Editing a minibinder against a transport-associated OB domain protein

The target is a transport-associated OB type 2 domain-containing protein from Pseudomonadota.

Target sequence: MLSDTIVVMNGGHVQQVGTPGEIYRRPASPFVARFVGDINMMDGRIEAVDARSVSVSVAGRAISVPRASVVGTASAGHACQLACRPESVRLEGTQADALSLEGRVTALHRLGPTVKAVLDTPLGPLTALAMADTPHVAELTEGKTARLFVPSDTFTLFAST

Starting binder: QISFKDLNLILIFKKGKVPHISNMDKPIDLKDPDSMKGMTIEEFIKKFEEIFGGNPEDKENLEELIKVLEEIAK

Predicted structure:
């Protein structure tokens, strides 16, 4: 074995085995998602399931998640969790095929070419990682309101319980 | 007694060795957890069987982990 292999266990059961990159990109459960890298987790409700996508309500907003991004068995009317990484949370974009919401900046860390922002939103705190030289990002300060966009295809949907 | 069914672990195997064991939710009450650092996967399996192998209630879960570790060790 030439690369690192991670085994994640919960309650005496193996949850996932993979390289760090595999686990980061495709966590097999909410438990795994929370322990490997930074993650934004939010609650949702499955409204409809069709062949190509799953419709989800998140804080009263509808988004469509591709079936390839769904972990577990999705059933209409059931609760779910959505996860996205901070680099998928954009501070510029359009509402098409994206979750869009406003947040108030509560923490801001400038990391050379990038900025890490934590924002209070109707879904709770969300973390975004963005390029520092973008005009909207350059103007961010603590206390200011910004609009977030999370493309629907960047979510992982955890459907089973 | 330590029950295997209650463990939440992250095991990181670098070049077939166990360089780090993380229990993210609770302290692991192992007699000497530092003694496992740097073990080969085969040595780790033997040690884990010594610690947990005497409890028949843990048998299925322990066998599940051992199968995974043996596959990694190949």
């Amino acid at each position: 074995m030439l690369s690192d292999t991670i085994v994640v266990m919960n309650g005496g059961h193996v949850q996932q085995v993979g390289t760090p990159g595999e686990i980061y990109r495709r966590p097999a459960s909410p438990f795994v998602a929370r322990f490997v890298g930074d993650i934004n987790m939010m609650d949702g409700r499955i409204e409809a399931v069709d062949a190509r996508s799953v419709s989800v309500s998140v804080a009263g907003r509808a988004i469509s998640v591709p079936r390839a991004s769904v972990v577990g068995t999705a059933s209409a009317g059931h609760a779910c969790q959505l996860a996205c990484r901070p680099e998928s949370v954009r501070l510029e974009g359009t509402q098409a095929d994206a979750l869009s919401l406003e947040g108030r900046v509560t923490a801001l860390h400038r990391l050379g070419p990038t900025v890490k922002a934590v924002l209070d939103t109707p879904l709770g705190p969300l973390t975004a990682l963005a390029m520092a030289d973008t005009p909207h990002v350059a103007e961010l300060t603590e206390g200011k309101t910004a609009r977030l966009f999370v493309p629907s295809d960047t979510f992982t949907l955890f459907a089973s319980t | 007694q330590i029950s295997f069914k209650d463990l939440n672990l992250i095991l990181i195997f670098k070049k077939g060795k166990v360089p780090h064991i993380s229990n993210m939710d609770k302290p692991i009450d192992l007699k000497d957890p530092d003694s496992m650092k740097g073990m080969t996967i085969e040595e780790f399996i033997k040690k884990f069987e010594e610690i947990f192998g005497g409890n028949p209630e843990d048998k299925e879960n322990l066998e599940e982990l051992i199968k995974v570790l043996e596959e990694i060790a190949k």

All structures and binding outcomes here are computed, not measured.

What do Leu9→Tyr and Phe13→Tyr do in the binder's first strand?

Prediction: Expected affinity is lower, so the starting design remains the current lead. Leu9 and Phe13 form backbone hydrogen bonds with the target and touch its Met9 and Val7, respectively. Tyrosine's hydroxyl may suit these greasy spots poorly, but the variant cannot be placed reliably.

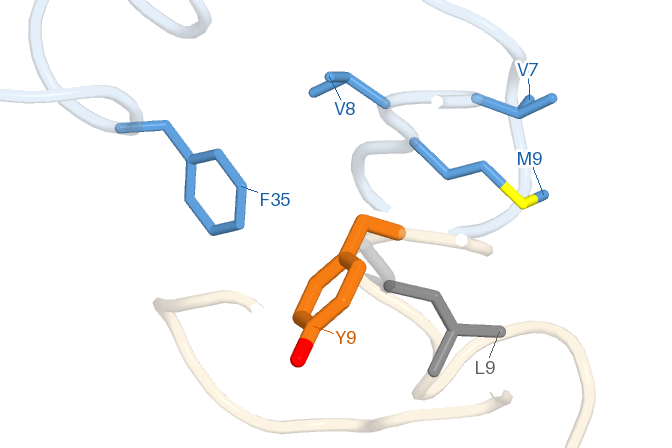
Leu9→Tyr, with the old side chain gray, the new one orange, and target Val7, Val8, Met9 and Phe35 blue. These views use one predicted model apiece and draw its polar contacts as dashes; the text follows the consensus of the predictions, so the two can differ.

How about Lys5→Glu in the opening loop and Ile72→Thr in the second helix?

Prediction: This variant is inferior by the score. Lys5 only grazes the target, whereas Ile72 rests against target Thr5 and Val17. Polar threonine may weaken that packing, though its position is uncertain.

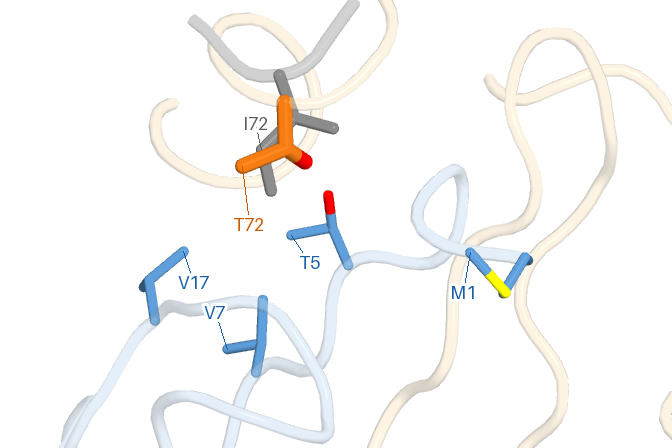
Ile72→Thr near target Thr5, Val7 and Val17.

What if Ile72→Val is paired with Phe4→Ile?

Prediction: The pair is expected to reduce affinity. Binder loop residue Phe4 covers target Met9 and Gly12. Both replacements are hydrophobic but smaller, so they may fall short of the target; no dependable structure confirms this.

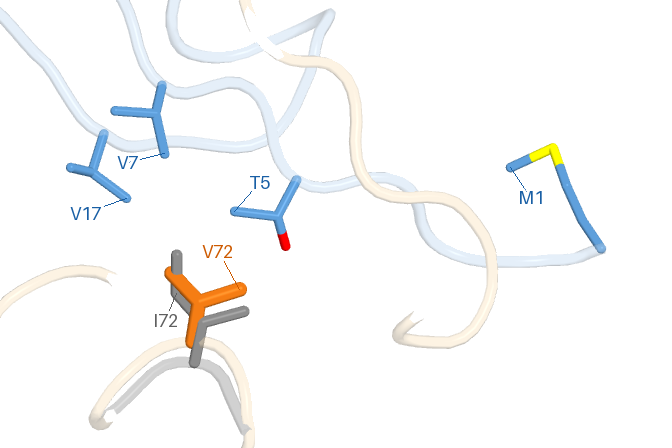
Ile72→Val near target Thr5, Val7 and Val17.

What follows from Phe13→Tyr with Lys14→His?

Prediction: Computed affinity is lower, and the binding geometry is unclear. Binder Lys14 lies against target Asp4, where mostly neutral histidine would offer less charge attraction. The tyrosine could equally be responsible.

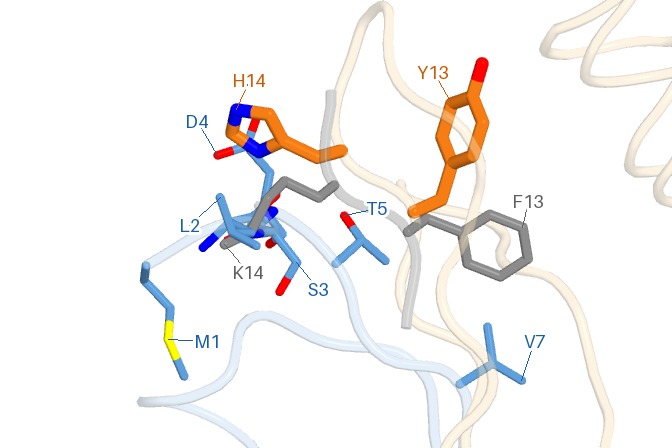
Phe13→Tyr and Lys14→His beside target Asp4, Thr5 and Val7.

How do Asn8→Thr, Lys14→Arg, Met24→Glu and Asn61→His fare together?

Prediction: They are inferior by the score. In the current lead, Asn8 hydrogen-bonds to the backbone of target Gly11, Met24 touches target Phe35, and Asn61 meets target Gly12. Without a trustworthy model of the variant, the cause stays open.

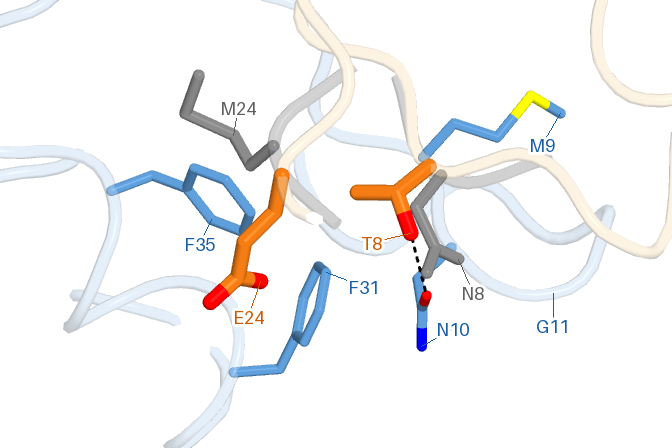
Asn8→Thr and Met24→Glu with target Asn10, Gly11, Phe31 and Phe35.

What about Ile12→His in the first strand and Leu65→Phe in the second helix?

Prediction: These edits are expected to enhance affinity, and both enter the current lead. Ile12 hardly reaches the target, but His12 hydrogen-bonds to target Asp4 and nestles against it and Ile6, while binder Lys14 loses its packing there. Phe65, like leucine, covers target Met9, which binder Leu7 now touches too. Either the new polar bond or the broader aromatic surface could explain the gain.

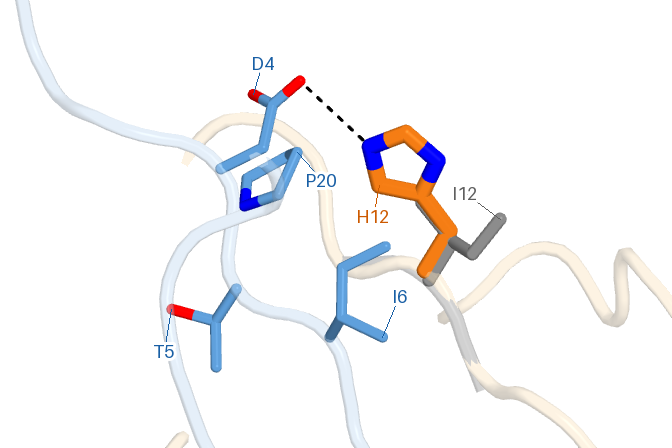
Ile12→His beside target Asp4, Thr5 and Ile6.

What happens with Asn61→His and the reversal Phe65→Leu?

Prediction: Modelled affinity is lower, so Asn61 and Phe65 stay. His61 adds a hydrogen bond to target His13, and Leu65 still touches target Met9, but binder Leu7 loses its contact with that methionine. Phenylalanine may hold this hydrophobic cluster together better, although its effect is not isolated.

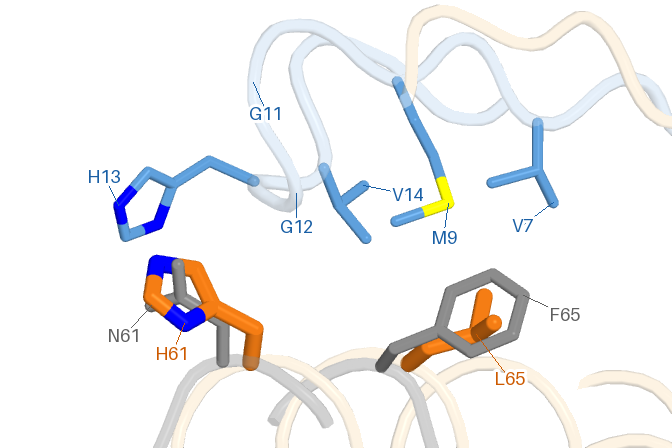
Asn61→His and Phe65→Leu near target Met9, Gly12, His13 and Val14.

Where do Leu9→Gln and Glu64→Leu take the design?

Prediction: Expected affinity is far lower, with no convincing placement of the binder. Its Glu64 only brushes target His13, while its Leu9 lies on target Met9. A polar amide in that oily cluster is the likelier problem.

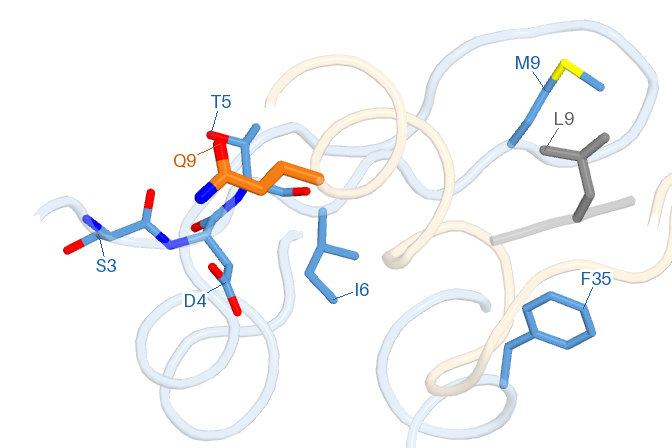
Leu9→Gln, overlaid on the earlier design's pose, with target Ile6, Met9 and Phe35.

What is the effect of Phe4→Trp with Leu11→Val?

Prediction: The variant is far inferior by the score, and its arrangement is unresolved. Tryptophan may be too bulky for Phe4's site over target Met9 and Gly12. Binder Leu11 pairs with target Val7 through the backbone, which says little about valine's effect.

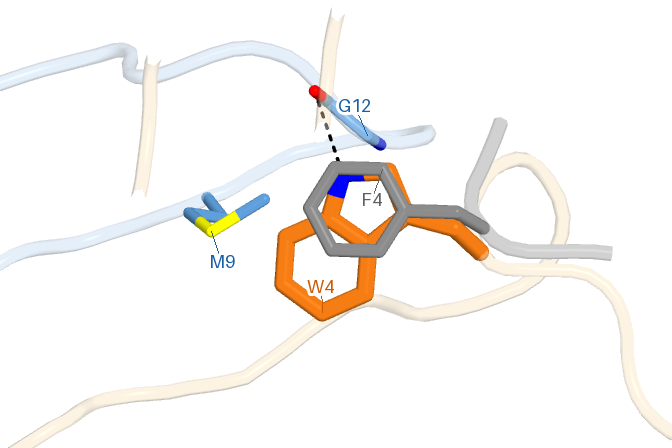
Phe4→Trp beside target Met9 and Gly12.

How does the first strand respond to Asn8→Leu and His12→Asn?

Prediction: A large drop in affinity is expected. Leucine's side chain cannot hydrogen-bond to target Gly11, and asparagine may not reproduce histidine's fit against target Asp4 and Ile6. The modelled complex is too uncertain to test either idea.

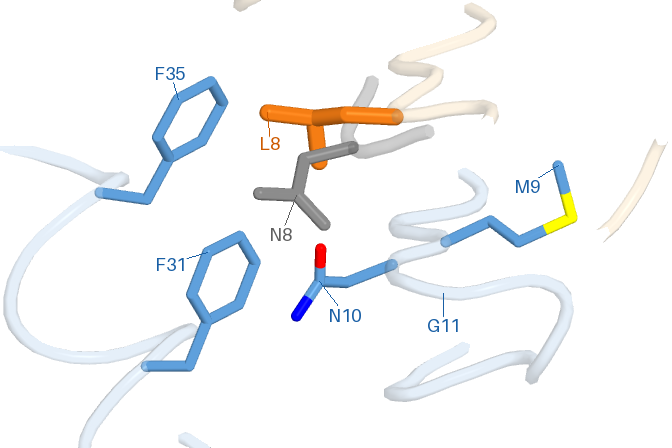
Asn8→Leu among target Asn10, Gly11, Phe31 and Phe35.

And Leu11→Gln with Lys14→Gln?

Prediction: Computed affinity is much lower, and no clear binding mode emerges. The current lead's Lys14 forms a salt bridge with target Asp4, which neutral glutamine cannot do. Gln11 also brings polarity beside target Val7, so either edit may contribute.

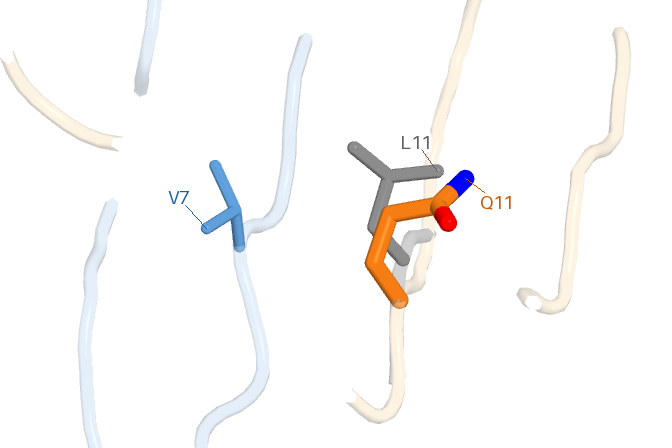
Leu11→Gln next to target Val7.

What comes of Asn8→Tyr and Leu11→Tyr?

Prediction: By the score, the result is far inferior. Large rings might crowd the strand where Asn8 meets target Gly11, Phe31 and Phe35 and Leu11 pairs with target Val7. Where the rings would sit remains doubtful.

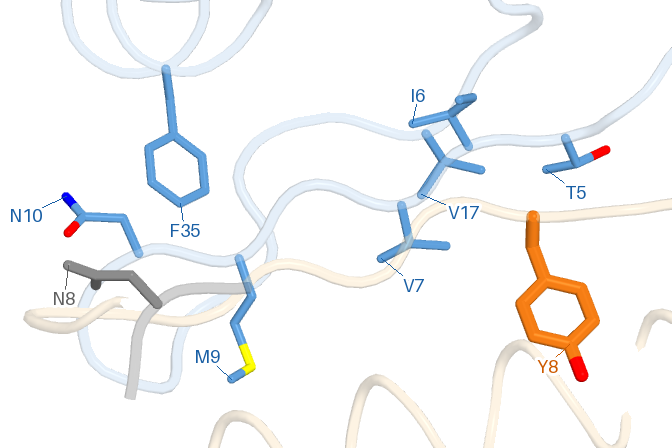
Asn8→Tyr, overlaid on the earlier design's pose, with target Met9, Asn10 and Phe35.

What about Phe4→Leu with Val68→Ala?

Prediction: These edits are expected to reduce affinity sharply. Both trim hydrophobic side chains, Phe4 over target Met9 and helical Val68 against target Val14. Lost packing is a plausible cause, though the new contacts cannot be read reliably.

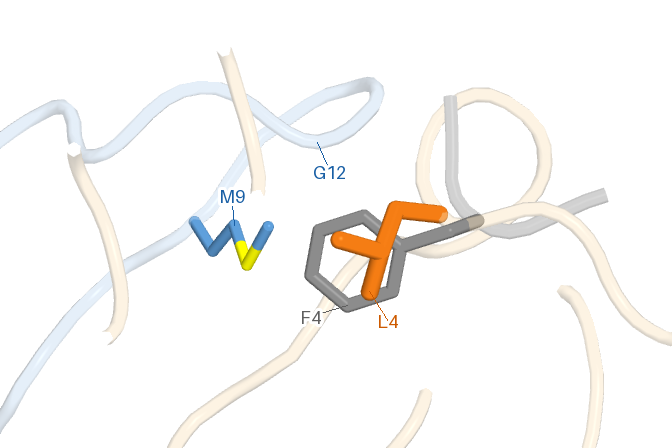
Phe4→Leu beside target Met9 and Gly12.

How do the loop edits Phe4→Pro, Asp6→Ser and Leu7→Phe combine with Phe65→Met?

Prediction: Modelled affinity is far lower, without a credible bound structure. Binder Asp6 is peripheral, but Phe4, Leu7 and Phe65 all surround target Met9, and Leu7's backbone bonds to target Gly11 and Gly12. The edits may disturb both this cluster and the loop's shape.

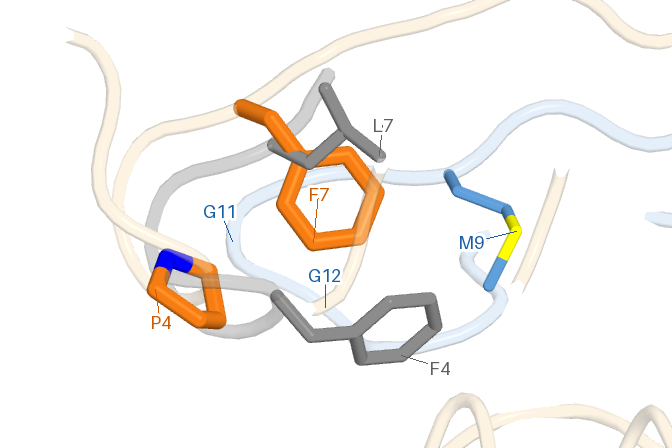
Leu7→Phe and Phe4→Pro near target Met9, Gly11 and Gly12.

What do Asn8→Ser, Ile10→Leu, Leu11→Ile and Pro19→Ala do together?

Prediction: Expected affinity is far higher, and all four join the current lead. Ser8 keeps the hydrogen bond to target Gly11 and adds one to target Asn10. Leu10 reaches target Ile6 and Val8 as well as Phe35, which isoleucine already touched. Ile11 preserves the backbone pairing, and position 19 makes no lasting contact before or after.

Elsewhere, binder Lys15 gains a backbone bond to target Ser3 and binder Met24 meets target Phe35, while the Lys14 salt bridge disappears. The strand may be seated better overall, but no single edit can take the credit.

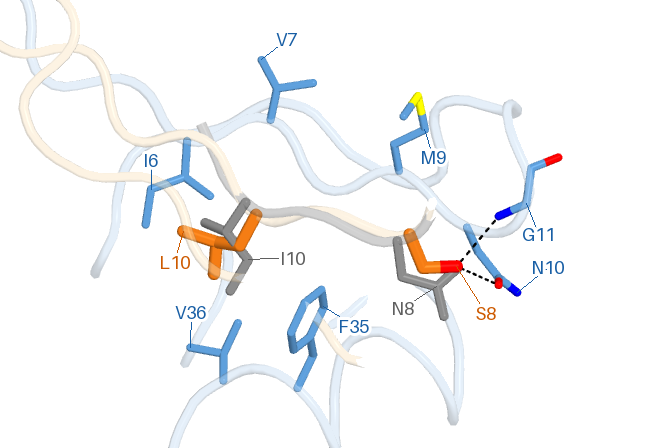
Asn8→Ser and Ile10→Leu with target Ile6, Asn10, Gly11 and Phe35.

Do Phe13→Leu and Met24→Glu change anything?

Prediction: Computed affinity is about the same, and neither edit is kept. Leu13 retains the backbone bond to target Thr5 but loses contact with target Val7. Glu24 gives up methionine's packing against target Phe31 and Phe35. These side-chain contacts appear dispensable here.

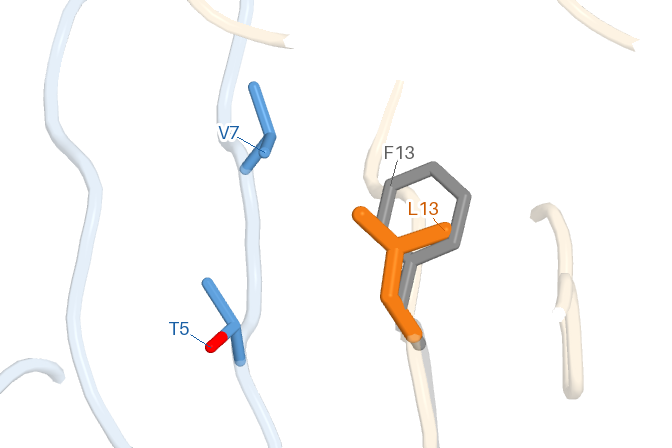
Phe13→Leu beside target Thr5 and Val7.

What happens with Met24→Lys and Asn61→Trp?

Prediction: The variant is superior by the score and becomes the current lead. From its loop, Lys24 lies along target Arg34 and Phe35 and hydrogen-bonds to the backbone of target Arg34 and Gly37. Lysine's greasy stem and charged tip plausibly suit the end of this target helix. Trp61 keeps the contact with target Gly12 and adds packing and a hydrogen bond with target His13.

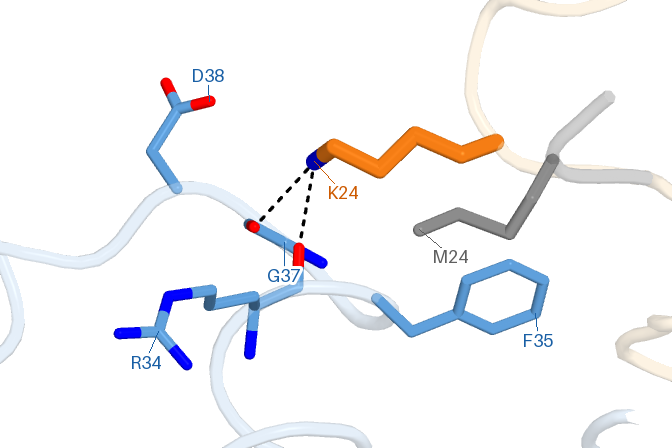
Met24→Lys, with the old binder overlaid on the new pose, near target Arg34, Phe35 and Gly37.

How do Glu57→Asp and the reversal Trp61→Asn compare?

Prediction: Expected affinity is essentially unchanged, so the current lead stands. Neither acid at binder position 57 engages the target steadily, and Asn61 gives up the contacts with target His13. This suggests that Lys24 supplies more of the preceding gain than Trp61.

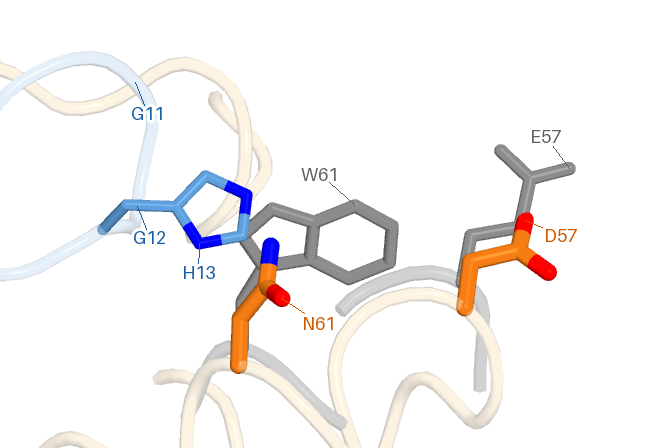
Trp61→Asn and Glu57→Asp with target Gly11, Gly12 and His13.

The best design overall carries Asn8→Ser, Ile10→Leu, Leu11→Ile, Ile12→His, Pro19→Ala, Met24→Lys, Asn61→Trp and Leu65→Phe. Its interface is modelled with confidence, and its predicted affinity is far higher than the starting binder's.

Final binder: QISFKDLSLLIHFKKGKVAHISNKDKPIDLKDPDSMKGMTIEEFIKKFEEIFGGNPEDKEWLEEFIKVLEEIAK

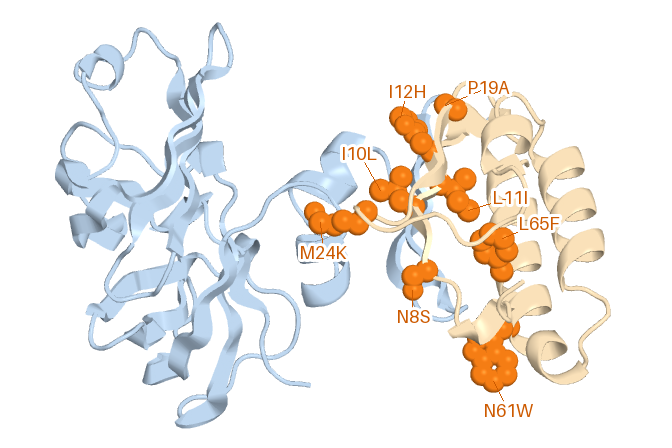
The final complex, with the target pale blue, the binder pale orange, and side chains that differ from the start as orange spheres.

For this target, the predictions favor a binder whose residues 7 to 15 pair, backbone to backbone, along target Ser3 to Gly12. Side chains then tune the fit: a small hydrogen-bonding serine at binder position 8, leucine at 10 toward target Ile6 and Phe35, isoleucine or leucine at 11, and histidine at 12 toward target Asp4.

They also favor enclosing target Met9 with hydrophobic binder residues Phe4, Leu7, Leu9 and Phe65, while binder Val68 and Ile72 cover target Val14 and Val17. Lysine at binder position 24 appears useful for reaching the target backbone around Arg34, whereas position 61 accepts asparagine or tryptophan.

The changes to avoid are resizing binder Phe4, shrinking positions 68 or 72, and placing polar residues at 9 or 11 or bulky ones at 8. Because every variant combines edits, these preferences for single positions remain inferences.